# Substitutions in a minibinder against a Haloplanus Roadblock/LC7 protein

The target is a Roadblock/LC7 domain-containing protein from Haloplanus.

Target sequence: MEDAVDALVERYQGIAPDCLRVALWYEGDEHEVVFARDDVVETYSPEEFDAKVKQLVIEGLGDQPNQDQFRLYGEMNVVIRRFDNAIMVHFPREEFAGVAVTFDRDAAPSLDTLADVGIDALSAGETDQ

Starting binder sequence: SNEMDFTEEEIRALEVLAARAGRGDEEARERLFDLLHDIVAARTGPDLARRIVANLRQNGPEELYRQMTLFIKIARRR

Structure prediction before any mutation:
């Protein structure tokens, strides 16, 4: 998990160096912030960060695709939440595991680019070719 | 913070019902889904609560218990 997120962070730093905010993974009741830009670290207390991760995990339980209604669309592999000032890109891995990355709105690559780069980086960590 | 700050009373009720549902108690299973819906909806609104419950309903007793155990661990975090 951490090695794939390190690769993902490296990829995002290459295409979005000034707008990458936070990258983290969670698995069950564990999580790790792999990257946090200095201004984000200075803005939030550790408790506020933990609360945001808890919220993210619980929201992810509701984001699982409806097996009946959307089965022909294939696997859902990314959820994007666009706010006034930030973009959150969430890659669910399992019911209680996933990767989340946030970006500034300004100067961010297109949403499709953010999704594709992340999916490719996480897939490379699992599959060598 | 009140958004994902579940009370100990709520968590204990989920824990009791989840254990009974995991043993195949169908009444406890339905009460578990009702309770979970209500406590999540109180924090986030009914749409997310409905989706979470719908996803959990797809599971048999053992997998439901496993997922509820993880949910309870997450809910207990400060």

All structures and binding outcomes described here are computed predictions, not measurements.

(1) Due to L56F, the predicted interaction is reinforced relative to the starting design. Binder Leu56, in helix 3, makes no consistent contact, whereas Phe56 rests against target Leu61 and Phe96. The larger ring probably reaches a hydrophobic surface that leucine cannot. This design becomes the baseline.

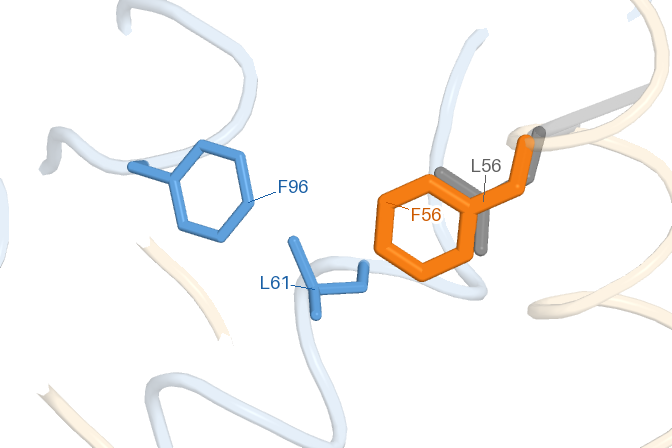
L56F is shown with the old side chain in gray, the new one in orange, and target Leu61 and Phe96 in blue. Each close-up shows one of several predicted models, with close polar atoms joined by dashes; some don't hold up in repeat predictions, and the text doesn't count them.

(2) The pair M4L and N55H merits attention because it impairs predicted binding. In the binder's N-terminal loop, Leu4 still meets target Lys54, Gln55 and Ile58 but lacks the backbone hydrogen bond to Lys54. In helix 3, His55 trades asparagine's hydrogen bond to the target Leu61 backbone for packing there and a bond to target Gln64. Binder Ala75 and Arg77 also lose hydrogen bonds, and these losses may outweigh contacts gained elsewhere. Neither substitution is tested alone, and neither is kept.

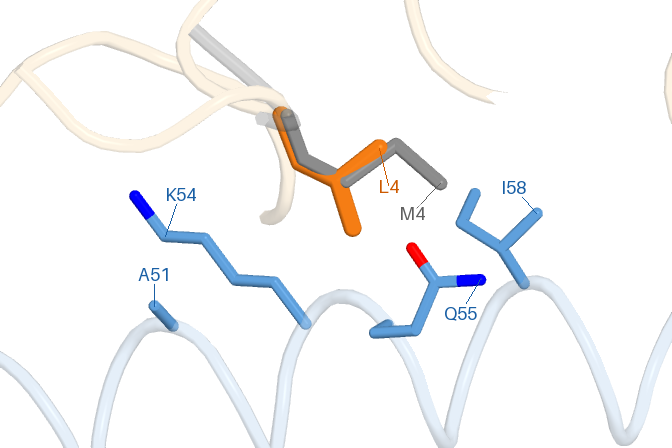
M4L is shown with target Ala51, Lys54, Gln55 and Ile58.

(3) In the L48E and I74R design, the modelled interaction is greatly weakened, and the binder cannot be placed reliably. In the baseline, binder Leu48 (helix 3) lies against target Glu59 and Gly62, while Ile74 (helix 4) covers a patch including target Val57, Ile58 and Phe96. Repulsion from Glu59 and burial of arginine's charge are both plausible causes. The baseline stands.

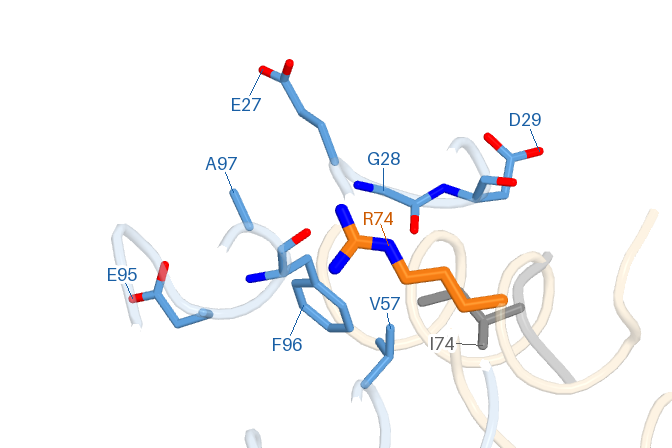
I74R is overlaid on the earlier design's pose, near target Gly28, Asp29, Val57 and Phe96.

(4) What M4L with R77P does to predicted binding is reduce it sharply, leaving no dependable bound arrangement. Binder Arg77, in the C-terminal loop, otherwise contacts target Asp29 and forms hydrogen bonds with target His31 and Lys54. Proline lacks arginine's donors and restricts the backbone, which makes it a suspect, although M4L may contribute. Both are discarded.

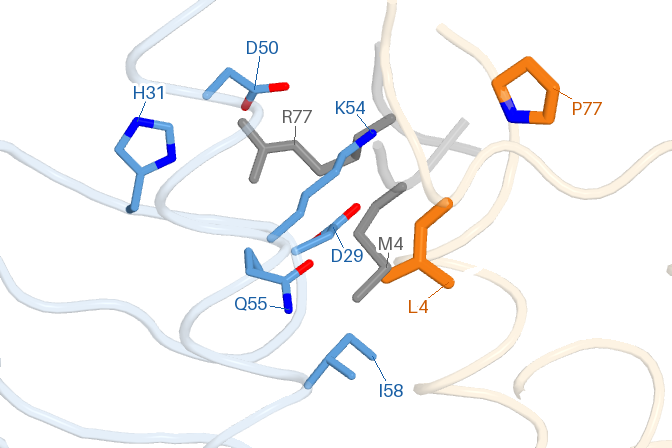
M4L and R77P are shown with target Asp29, His31, Lys54, Gln55 and Ile58.

(5) Together, T44V and A75M push predicted binding strongly upward. In binder helix 2, Val44 reaches target Ile58, where threonine has no lasting contact. In helix 4, Met75 lies against target Lys54 and Ile58, replacing alanine's backbone hydrogen bond to Lys54. Binder Leu48 also gains contact with Ile58, while Met4 and Phe6 lose it. A better nonpolar enclosure of Ile58 may explain the gain, but the substitutions cannot be credited separately. Both enter the baseline.

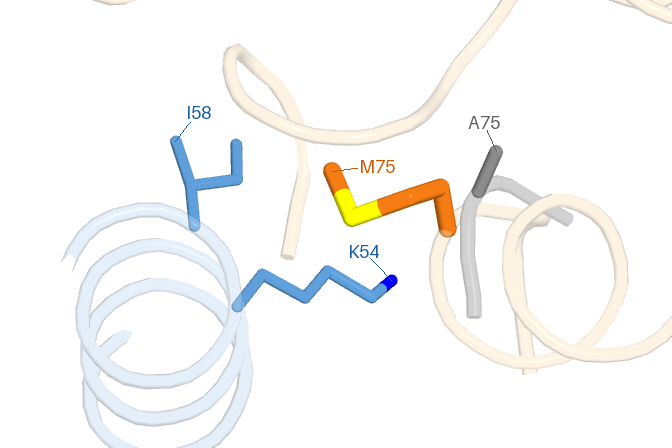
A75M is shown with target Lys54 and Ile58.

(6) Due to S1K and M4Q, the computed interaction is severely undermined. Binder residue 1 only grazes target Glu47 in either form. Binder Met4 fits against target Ala51, Lys54 and Gln55, whereas Gln4 offers just a hydrogen bond to Gln55. Binder Leu48 also loses touch with target Glu59. Lost packing is the likeliest cause, though an effect of S1K is not excluded. Neither is retained.

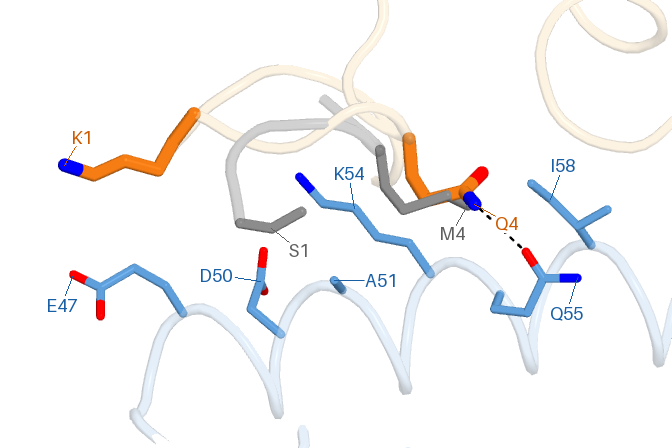
M4Q and S1K are shown with target Glu47, Ala51, Lys54 and Gln55.

(7) I74L is of interest because it greatly impairs predicted binding. Binder Ile74 spans target Gly28, Asp29, Val57 and Phe96, of which leucine keeps only Val57. Binder Arg51 and Phe56 also lose packing, and the salt bridge from binder Lys73 to target Asp29 disappears. Since leucine and isoleucine are isomers, shape appears to matter here beyond hydrophobicity. Ile74 stays.

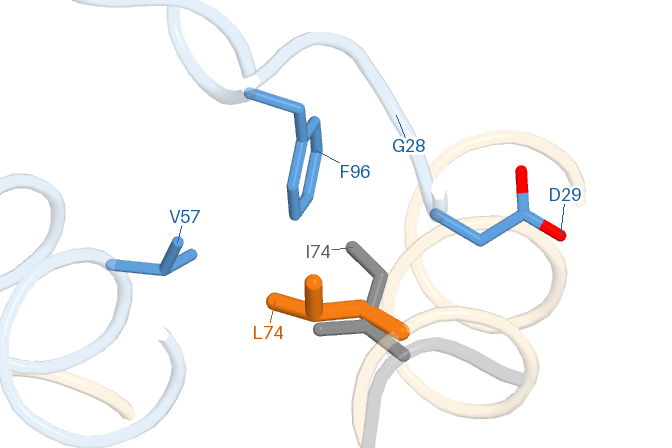
I74L is shown with target Gly28, Asp29, Val57 and Phe96.

(8) In the I74R design, the predicted interaction is much weaker, with no reliable placement on the target. A long, charged side chain probably fits poorly against target Val57 and Phe96, despite the nearby Asp29. I74R could therefore suffice to explain design 3, although this does not show L48E to be harmless. The baseline is unchanged.

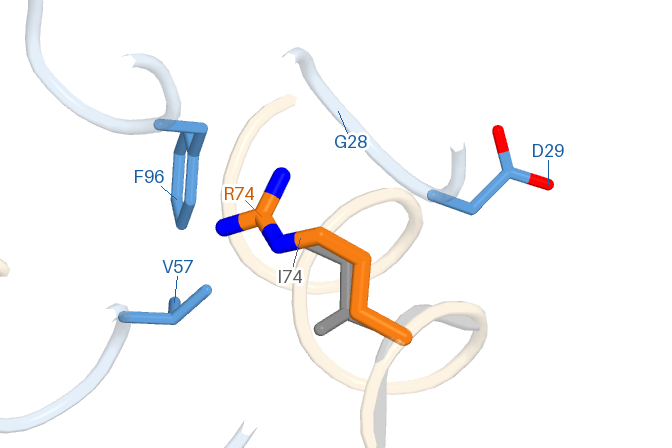
I74R is overlaid on the earlier design's pose, with target Gly28, Asp29, Val57 and Phe96.

(9) The effect of I52V with L70M, relative to the baseline, is to improve predicted binding. In binder helix 3, the smaller Val52 preserves contact with target Ile58 and Leu61. In helix 4, Met70 keeps leucine's contact with target Phe96 and extends to Gly28. Methionine's flexible reach may be responsible, but its contribution is not isolated. Both substitutions join the baseline.

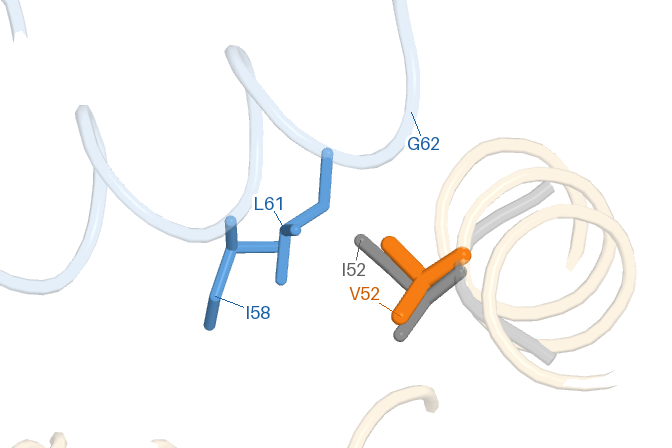
I52V is shown with target Ile58, Leu61 and Gly62.

(10) In essence, I74M pushes modelled binding downward. Binder Met74 retains target Gly28, Val57 and Phe96 as partners and exchanges Asp29 for Tyr26. The contacts alone do not clearly explain the decline, although ordering a more flexible side chain may carry a cost. The substitution is not kept.

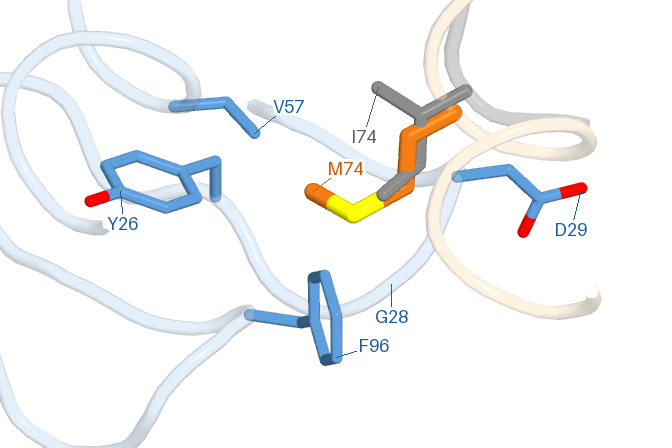
I74M is shown with target Tyr26, Gly28, Asp29, Val57 and Phe96.

(11) With N55R and K73R, the predicted interaction is essentially undisturbed. Binder Arg55 maintains the hydrogen bond to the target Leu61 backbone, gives up packing there, and adds a salt bridge to target Glu95. In helix 4, Arg73 pairs with target Asp29 as lysine does. The new charge pair may merely offset lost packing and the cost of shedding water. The baseline is retained.

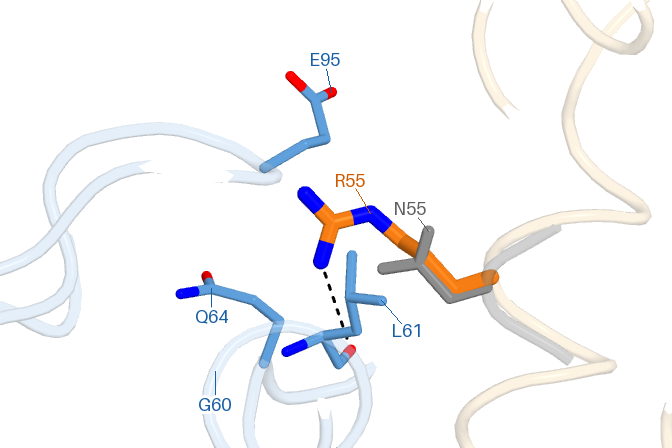
N55R is shown with target Gly60, Leu61, Gln64 and Glu95.

(12) N55V is informative because it scarcely moves predicted binding. Binder Val55 only brushes target Leu61, and its side chain cannot supply asparagine's hydrogen bond. That bond thus seems dispensable in this baseline, which cautions against blaming its loss alone for design 2. Asn55 remains.

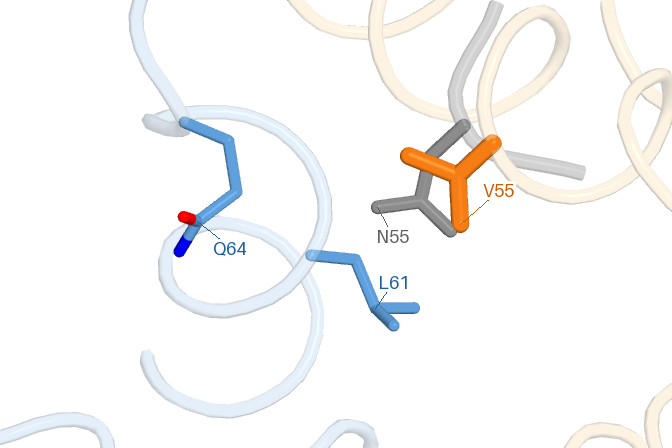
N55V is shown with target Leu61 and Gln64.

(13) In the V16A and A42P design, the computed interaction is about the same. These positions, in binder helices 1 and 2 respectively, have no persistent target contact before or after. Proline often disrupts helices, but no binding penalty is evident here. Neither substitution is carried forward.

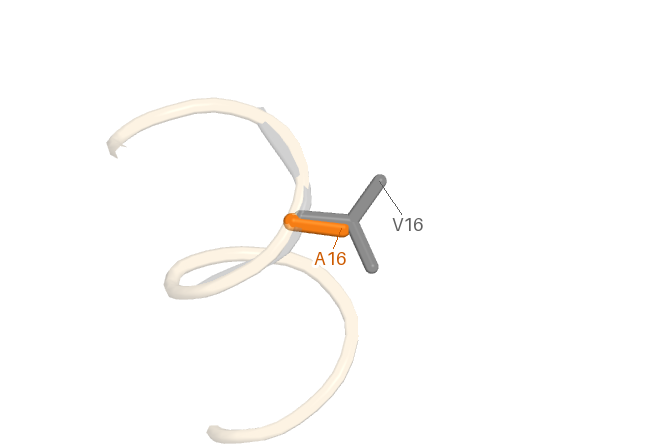
V16A is shown, with no target residue near enough to be drawn.

(14) What F56P with K73E does to predicted binding is reduce it greatly, and no trustworthy complex emerges. Proline removes the binder ring that meets target Leu61 and Phe96 and may distort helix 3. Glutamate replaces the salt-bridge partner of target Asp29 with a like charge. Either could be responsible, and both are dropped.

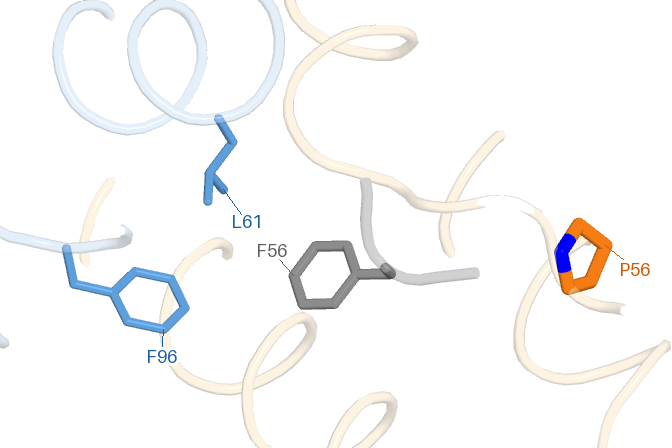
F56P is overlaid on the earlier design's pose, with target Leu61 and Phe96.

(15) Overall, D5G and I74A push expected binding downward. In the binder's N-terminal loop, Gly5 removes both a salt bridge to target Lys54 and a like charge near target Asp50. Binder Ala74 reaches only target Gly28, losing Asp29, Val57 and Phe96. Binder Met70 shifts from target Gly28 to Glu95, and Lys73 loses its salt bridge. Reduced packing plausibly contributes, but the contacts do not explain why the decline is milder than with I74L, which is tested on an earlier baseline. Neither substitution is adopted.

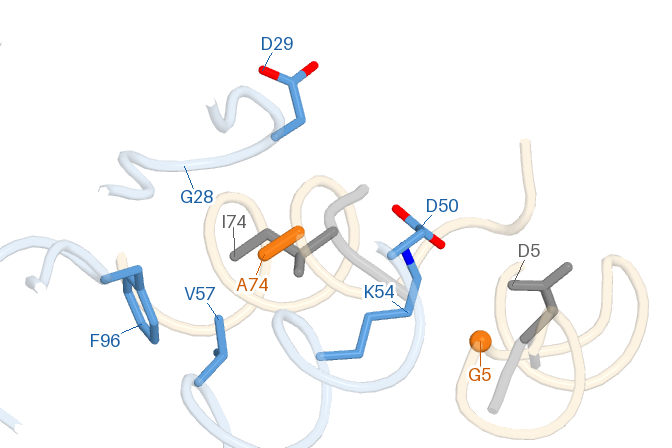
I74A and D5G are shown with target Gly28, Asp29, Asp50, Lys54, Val57 and Phe96.

(16) With R78N, the modelled interaction is largely unchanged. The binder's terminal Arg78 forms a hydrogen bond to the target Asp29 backbone and a salt bridge to target Asp50, but also lies near the positive target Lys54. Asn78 makes only marginal contact with Asp50, so lost attraction and relieved repulsion may cancel. The baseline stands.

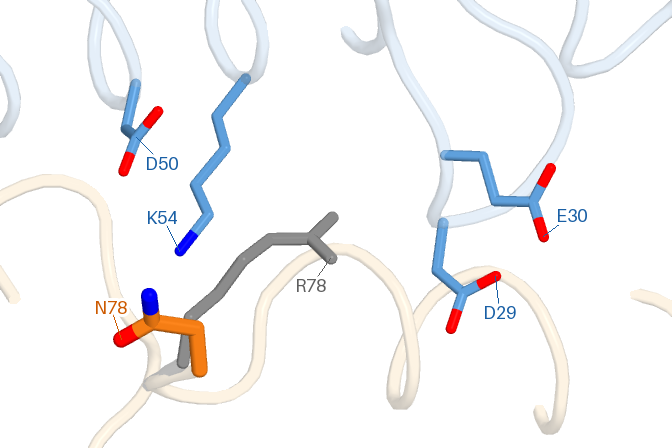
R78N is shown with target Asp29, Glu30, Asp50 and Lys54.

Design 9 is the best overall. It carries T44V, I52V, L56F, L70M and A75M, has a confidently modelled interface, and ranks far above the start in predicted binding.

Final binder sequence: SNEMDFTEEEIRALEVLAARAGRGDEEARERLFDLLHDIVAARVGPDLARRVVANFRQNGPEELYRQMTMFIKIMRRR

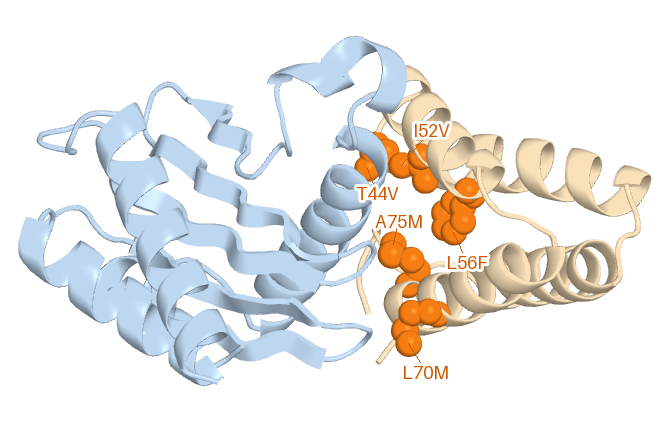
The final complex is shown with the target in pale blue, the binder in pale orange, and side chains that differ from the start as orange spheres.

The predictions favor a binder that covers target Val57, Ile58, Leu61 and Phe96 with closely fitting nonpolar side chains. On the binder, the clearest preferences are an aromatic ring at position 56 and isoleucine at 74, where leucine, methionine and arginine each fare worse. Val44 with Met75, and Val52 with Met70, are favored as pairs, while Leu48 and Phe71 complete the modelled hydrophobic face. Paired substitutions also suggest keeping methionine at position 4 and a positive charge at 73, opposite target Asp29. Polar contacts from binder positions 55 and 78 appear to matter less. The predictions argue against charge at position 74 and, less certainly because they occur only in combinations, against acidic residues at 48 or 73 and proline at 56 or 77.